# Side-chain swaps in a nanobody against a four helix bundle protein

The target is a four helix bundle protein: MSSNFKDNFSKRVYDYAVNIINFTKKLPNDPNTQILARQLLRSGTSVTANITEAQAASSKKDYINFYLHALKSANETKLWLNLLKDTLDRFPVGVESIIDETIEISKILGASVITMKKSLQK

The starting nanobody, numbered sequentially along its chain, is: QLQLVESGGGLVQAGGSLRLSCTASGSTYLMGWFRQGPGKEREFVAYIFGGSDPTYYADSVKGRFTISRDNAKNTLYLQMNSLKSEDTAVYYCAALSASDFGKEVWGKGTRVTVSS

Predicted structure:
């Protein structure tokens, strides 16, 4: 249990990236599935990478842009997960849990961007 | 210079309820509650985001505590129901400043004592 917000959210998004990586390892090796798996891996880990980069942002606009890019990557990740869910004959254990967490992270990122943009309009 | 001022702490009997308040002097995009019990490390309780206000709770308080926010008053609330002796702690309001890009700001805390 983290003692502050940055550590708590950083841990959550790190675990999310690990869960994405581990999920892609369970996917079938056929060519079409592997193309989607590479897209899922890139977009899912990009969520965490952008939130991490935001901590080193040099301006308000850069900080918000990293969160916006993370949000876009989370929305893309939802697409790949749902396409895999809808096309695979055998369903990997844990896909619903990852979809649910992706949705929750996207809600957090969206709410954060909205609030931060309002701060710029003051 | 975002500032947070908590209120609402006190003595309450087990099974009772208490509502904590925290007023922020500036714009925030994440607010929440942490607590530190006797002889324990500070632990997360709940947080809420601005906008549509997604909420998140520690497992130990789910179903008993409700976090909410009044944006017009710039005030965060924690409704604590079905209180247990284990909830005895100093409760700290914390926030991430929207104007200072995620700078963490902490209140001085408000004491909650749950008696048997």
């Amino acid at each position: 249990m983290s003692s502050n917000f940055k550590d708590n959210f950083s841990k959550r998004v790190y675990d999310y990236a690990v869960n994405i990586i581990n999920f892609t390892k369970k996917l079938p090796n056929d060519p079409n599935t592997q193309i989607l798996a590479r897209q899922l891996l890139r977009s899912g880990t990009s969520v965490t990478a952008n939130i991490t980069e935001a901590q080193a942002a040099s301006s308000k606009k850069d900080y918000i842009n990293f969160y916006l890019h993370a949000l876009k990557s989370a929305n893309e990740t939802k697409l790949w997960l749902n396409l895999l869910k809808d096309t695979l004959d055998r369903f990997p254990v844990g896909v619903e849990s990852i979809i649910d967490e992706t949705i929750e992270i996207s809600k957090i990122l969206g709410a954060s961007v909205i609030t931060m943009k309002k701060s710029l309009q003051k | 210079q975002l500032q947070l001022v908590e209120s609402g702490g006190g003595l309450v009997q087990a099974g009772g309820s208490l509502r904590l308040s925290c007023t922020a002097s500036g714009s925030t995009y994440l607010m929440g509650w942490f607590r530190q019990g006797p002889g324990k490390e500070r632990e997360f309780v709940a947080y809420i985001f601005g906008g549509s206000d997604p909420t998140y709770y520690a497992d130990s308080v789910k179903g008993r505590f409700t976090i909410s926010r009044d944006n017009a008053k710039n005030t965060l609330y924690l409704q604590m129901n079905s209180l247990k002796s284990e909830d005895t702690a100093v409760y700290y309001c914390a926030a991430l400043s929207a104007s200072d890009f995620g700078k963490e700001v902490w209140g001085k805390g408000t004491r909650v004592t749950v008696s048997s």

All structures and binding effects here are computed predictions, not measurements.

## 1. Phenylalanine 101 to glutamate

Against the starting design, the phenylalanine 101 to glutamate variant loses on predicted affinity. The binder's Phe101 rests against target Ser59, Lys60 and Tyr63, whereas the glutamate design cannot be placed reliably. Despite the nearby lysine, this patch seems to prefer a nonpolar partner to a charge. The start remains the working design.

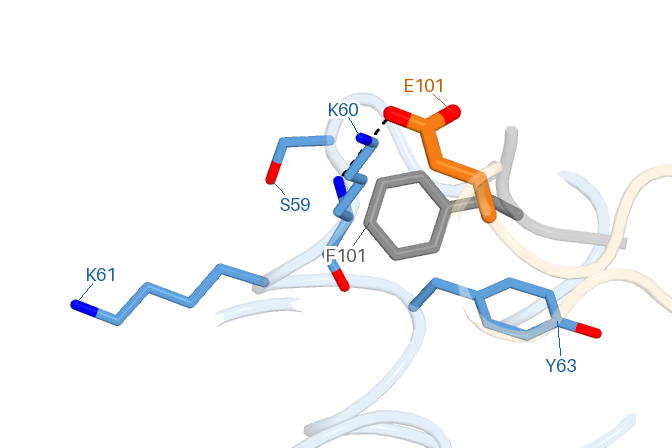
Phenylalanine 101 to glutamate, with the old side chain gray, the new one orange, and target Ser59, Lys60, Lys61 and Tyr63 blue. Dashes in these pictures mark polar contacts in a single prediction; only those that persist from model to model count as bonds in the text.

## 2. Phenylalanine 101 to proline

The prediction is that phenylalanine 101 to proline strengthens binding. Proline keeps the contacts with target Lys60 and Tyr63, gives up Ser59 and reaches Met116. Its compact ring may fit better between these helical residues while stiffening the binder's loop. Pro101 enters the working design.

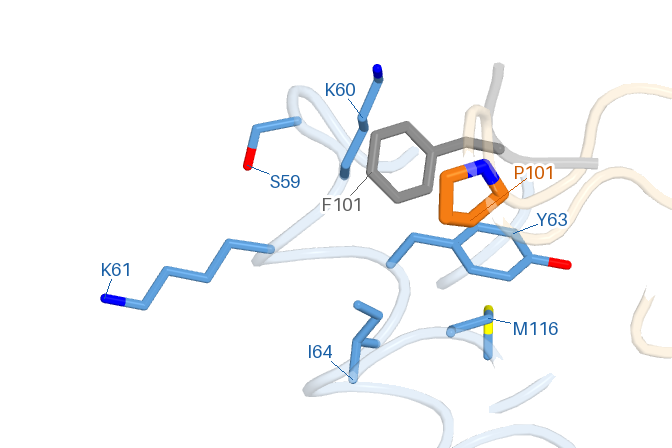
Phenylalanine 101 to proline, beside target Ser59, Lys60, Tyr63 and Met116.

## 3. Proline 54 to threonine

If proline 54 to threonine is applied, binding is expected to go up. Proline lies against target Glu104 and Lys107, threonine against Glu104 and Ile108. Elsewhere, binder Ser52 picks up target Lys107, and binder Tyr29 settles against target Tyr63. A less constrained backbone may allow these adjustments. Thr54 is carried forward.

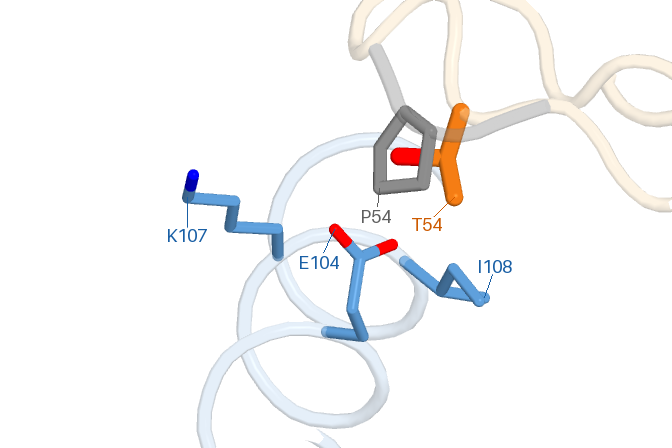
Proline 54 to threonine, beside target Glu104, Lys107 and Ile108.

## 4. Leucine 30 to isoleucine

When leucine 30 to isoleucine is modeled, the complex is destabilized. Both isomers touch target Phe5. Binder Ser27 gains a hydrogen bond to target Ser119, but the packing just acquired by binder Tyr29 and Ser52 disappears. Branching closer to the backbone may shift the neighboring loops. Leu30 stays.

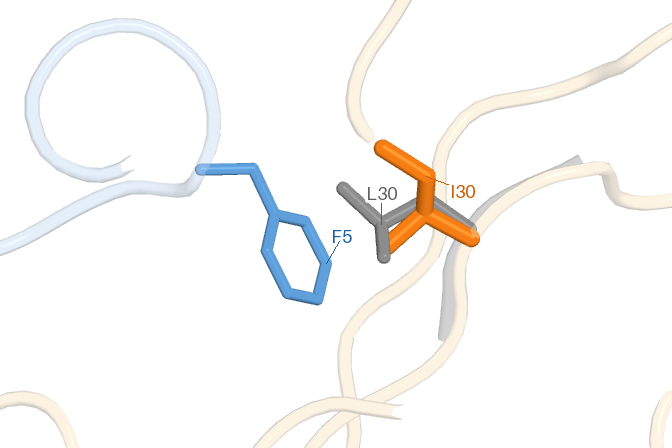
Leucine 30 to isoleucine, beside target Phe5.

## 5. Tyrosine 29 to threonine and tyrosine 47 to lysine

Against the working design, tyrosine 29 to threonine with tyrosine 47 to lysine loses heavily on predicted affinity. Binder Tyr29 hydrogen-bonds to target Tyr63 and nestles among Tyr63, Tyr67, Ser112, Thr115 and Met116. Binder Tyr47 touches target Phe5 and hydrogen-bonds to Arg12. With both rings gone, no dependable binding arrangement emerges. Either swap could be responsible, and neither is kept.

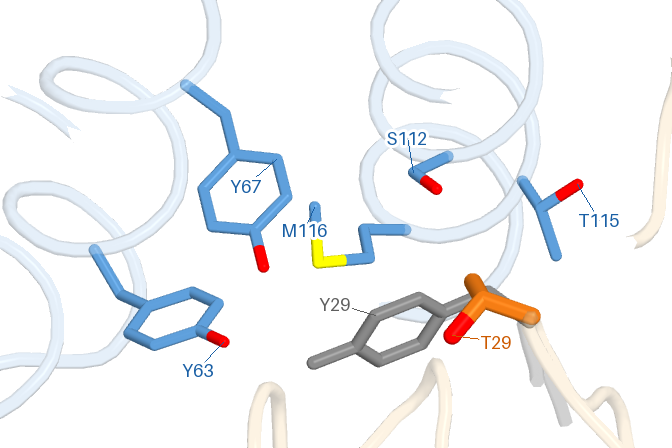
Tyrosine 29 to threonine, beside target Tyr63, Tyr67, Ser112, Thr115 and Met116.

## 6. Tyrosine 47 to valine

Tyrosine 47 to valine is predicted to weaken binding greatly. The nanobody's position on the target becomes uncertain. Valine is hydrophobic, but it has no hydroxyl for target Arg12 and is probably too short to replace the ring against target Phe5. The working design keeps Tyr47.

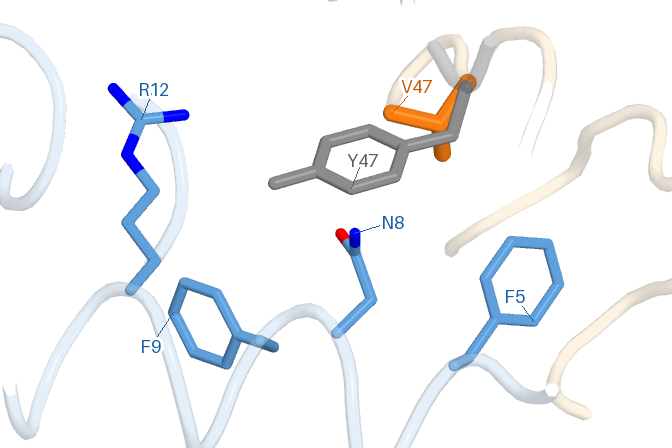
Tyrosine 47 to valine, beside target Phe5, Asn8, Phe9 and Arg12.

## 7. Phenylalanine 49 to arginine and serine 99 to glycine

If phenylalanine 49 to arginine and serine 99 to glycine are applied together, predicted binding drops sharply. Binder Phe49 contacts target Phe9 and Ile108, while the backbone of binder Ser99 hydrogen-bonds to target Lys60 and Ser119. The new design has no trustworthy placement. Arginine may bury a charge in a nonpolar patch, or glycine may loosen its loop. Both swaps are dropped.

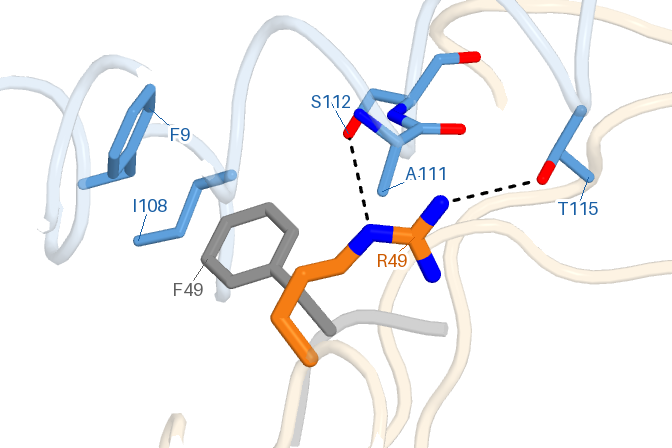
Phenylalanine 49 to arginine, beside target Phe9, Ile108 and Ala111.

## 8. Serine 99 to aspartate

When serine 99 to aspartate is modeled, the stability of the complex is essentially unaffected. Serine's backbone bonds to target Lys60 and Ser119 give way to an aspartate hydrogen bond with Ser119, and the backbone of binder Ala98 takes over the bond to Lys60. The exchange appears to balance out, and Ser99 stays.

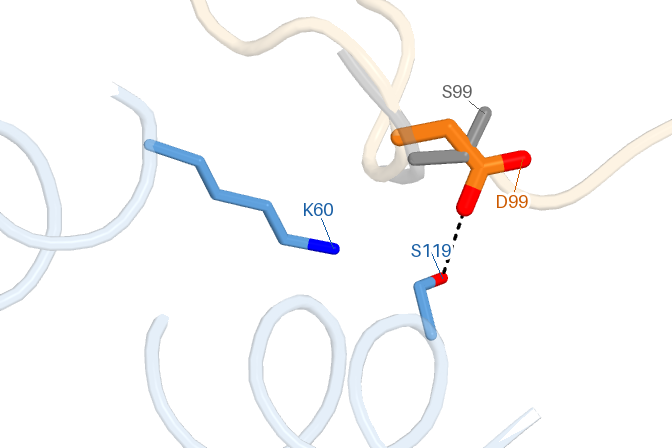
Serine 99 to aspartate, beside target Lys60 and Ser119.

## 9. Proline 101 to glycine

The proline 101 to glycine variant falls far behind the working design on predicted affinity. The ring that meets target Lys60, Tyr63 and Met116 is removed, and the complex is no longer well defined. Glycine probably costs both nonpolar surface and loop rigidity. Pro101 is retained.

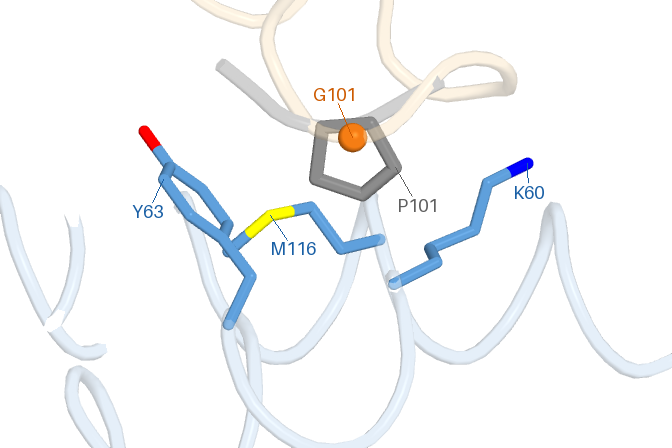
Proline 101 to glycine, beside target Lys60, Tyr63 and Met116.

## 10. Alanine 98 to tryptophan and proline 101 to leucine

The expectation is that alanine 98 to tryptophan with proline 101 to leucine weakens binding severely. Binder Ala98 sits against target Thr115 and Met116, and binder Pro101 shares that methionine. The bulkier pair yields no convincing fit. Crowding and the loss of proline's constraint are both plausible, but this design cannot separate them. Neither swap is adopted.

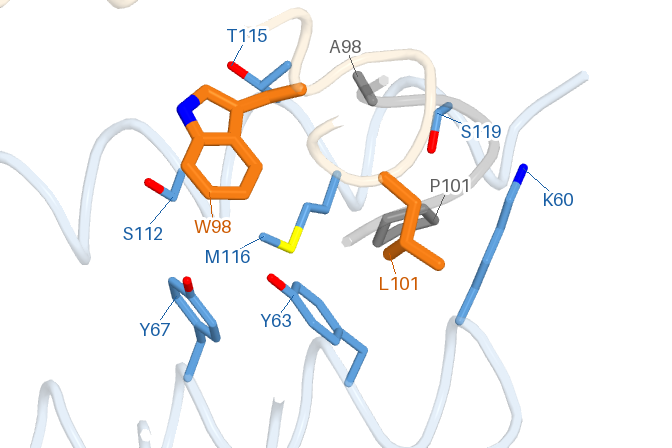
Alanine 98 to tryptophan and proline 101 to leucine, beside target Lys60, Tyr63, Thr115 and Met116.

## 11. Glutamate 104 to aspartate

If glutamate 104 to aspartate is applied to the binder, computed binding falls steeply. The glutamate lies along target Asn4 and Phe5 and hydrogen-bonds to the backbone of Phe5 and Lys6. With aspartate, the binding geometry is unresolved. The charge is unchanged but the side chain is one carbon shorter, so reach is probably what matters. The binder keeps Glu104.

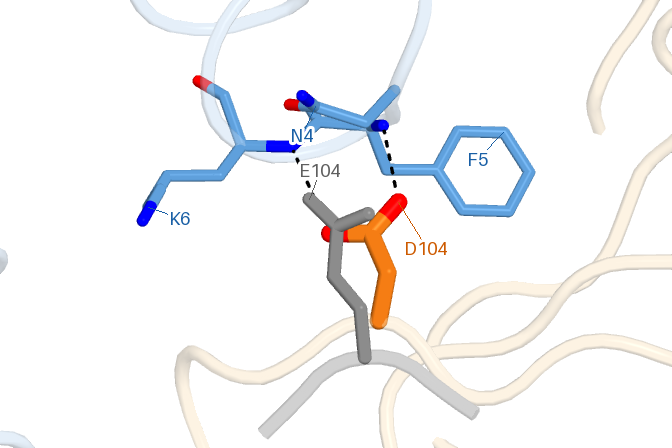
Glutamate 104 to aspartate, beside target Asn4, Phe5 and Lys6.

## 12. Phenylalanine 49 to alanine and glycine 51 to serine

When phenylalanine 49 to alanine and glycine 51 to serine are modeled together, the complex is greatly stabilized. Binder Ala49 keeps target Ile108 but loses Phe9. Binder Gly51 only grazes target Ala111, and serine finds no lasting partner. Elsewhere, target Lys6 gains packing from binder Leu96 and a hydrogen bond from the backbone of binder Gly102, while binder Ser52 leaves target Lys107.

Removing the ring may let the nanobody sit more snugly, but the local contacts do not explain the gain, and neither swap can be credited alone. Both join the working design.

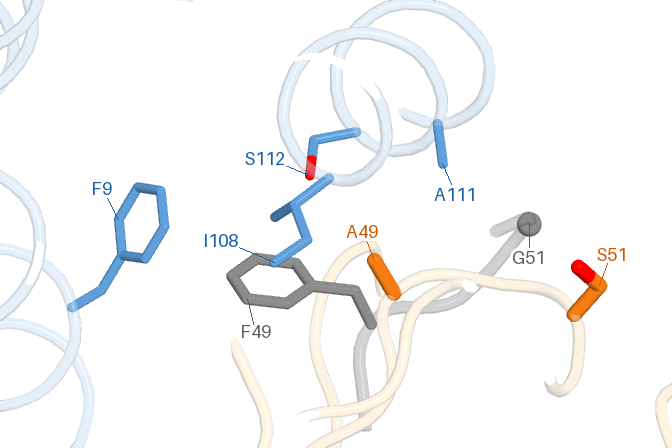
Phenylalanine 49 to alanine and glycine 51 to serine, beside target Phe9, Ile108, Ala111 and Ser112.

## 13. Tyrosine 29 to leucine

Against the new working design, the tyrosine 29 to leucine variant loses on predicted affinity. Leucine still touches target Ser112, Thr115 and Met116, but forfeits Tyr63 and Tyr67, including the hydrogen bond to Tyr63. Binder Leu96 and Ala98 also lose target Lys6 and Thr115, respectively. An aliphatic side chain seems to fill only part of this site, so Tyr29 stays.

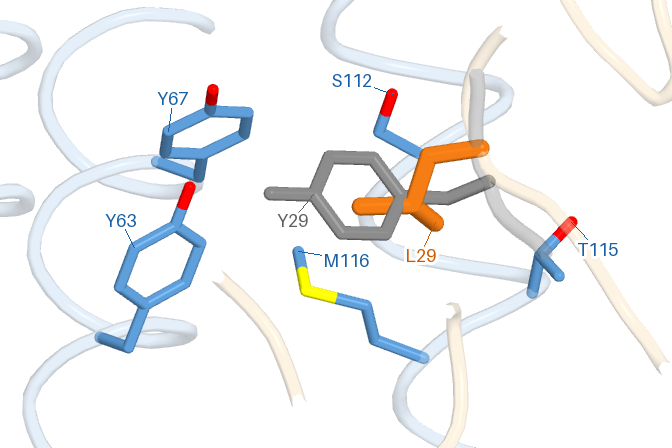
Tyrosine 29 to leucine, beside target Tyr63, Tyr67, Ser112, Thr115 and Met116.

## 14. Tyrosine 29 to isoleucine

The prediction is that tyrosine 29 to isoleucine weakens binding. Like leucine, isoleucine keeps target Ser112, Thr115 and Met116 and misses both target tyrosines, and binder Leu96 again parts from target Lys6. The shared pattern suggests that the site needs tyrosine's ring, its hydroxyl, or both. The swap is set aside.

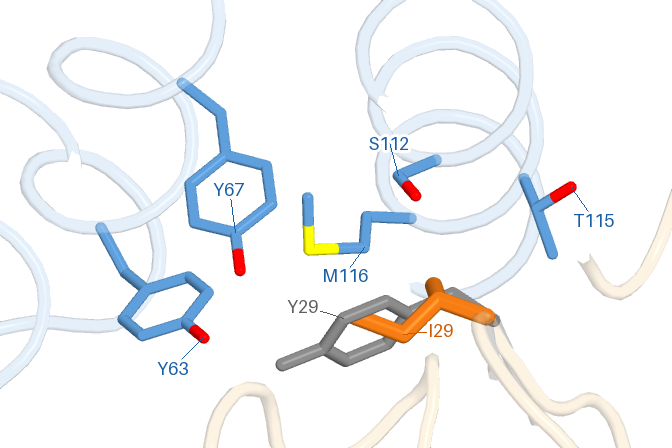
Tyrosine 29 to isoleucine, beside target Tyr63, Tyr67, Ser112, Thr115 and Met116.

## 15. Threonine 54 to tyrosine

If threonine 54 to tyrosine is applied, binding is expected to go down. In the current working design, Thr54 leans on target Lys107, and tyrosine does the same, so the contacts leave the loss unexplained. The larger ring finds no additional partner, and Thr54 remains.

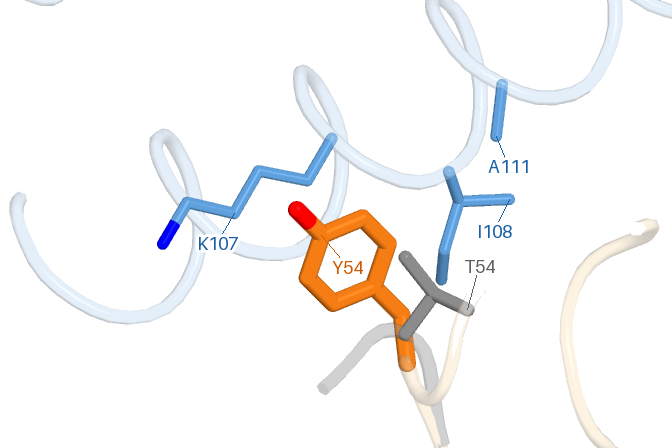
Threonine 54 to tyrosine, beside target Lys107, Ile108 and Ala111.

## 16. Serine 99 to glutamine and proline 101 to phenylalanine

When serine 99 to glutamine and proline 101 to phenylalanine are modeled together, the complex is destabilized. Binder position 99 loses its backbone bond to target Lys60, and glutamine merely brushes Lys60 and Ser119. Phenylalanine keeps target Lys60 but trades Tyr63 and Met116 for Ser59.

New backbone hydrogen bonds, from binder Phe101 to target Lys6 and binder Ala98 to target Ser119, apparently do not compensate. This agrees with proline's advantage in design 2, although glutamine may contribute. Neither swap is kept.

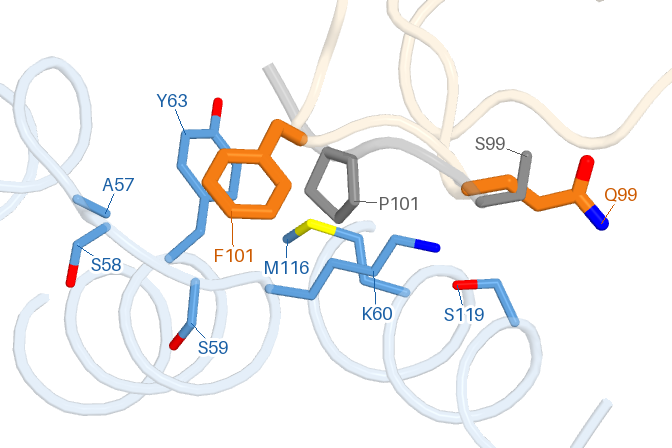
Serine 99 to glutamine and proline 101 to phenylalanine, beside target Ser59, Lys60, Tyr63, Met116 and Ser119.

## What the predictions favor

Design 12 is the best of the series and is predicted to bind far better than the start. It carries Ala49, Ser51, Thr54 and Pro101.

Its sequence is: QLQLVESGGGLVQAGGSLRLSCTASGSTYLMGWFRQGPGKEREFVAYIAGSSDTTYYADSVKGRFTISRDNAKNTLYLQMNSLKSEDTAVYYCAALSASDPGKEVWGKGTRVTVSS

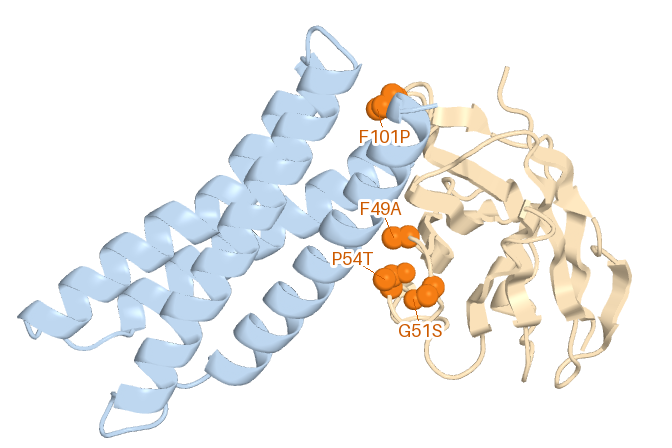
The whole final complex, with the target pale blue, the binder pale orange, and side chains that differ from the start as orange spheres.

The predictions favor a binder that surrounds target Phe5 with nonpolar surface, supplied here by Leu30, Phe34, Tyr47, Ala94 and Leu96. They also favor a tyrosine at binder position 47 that can hydrogen-bond to target Arg12, and a glutamate at binder position 104, long enough to reach the backbone of target Phe5 and Lys6.

Around target Tyr63 and Met116, the preferred binder residues are a tyrosine at 29 and a compact, rigid proline at 101. Near target Lys107 and Ile108, modest side chains do best: the binder's Ala49 and Ser51 as a pair, and Thr54. Binder position 99 accepts serine or aspartate about equally.

The swaps to avoid are those that strip the ring from Tyr29 or Tyr47, shorten the binder's Glu104, replace Pro101 or put a large ring at 54. Even isoleucine for Leu30 lowers predicted affinity, so this target appears to select for shape and reach as well as chemical class.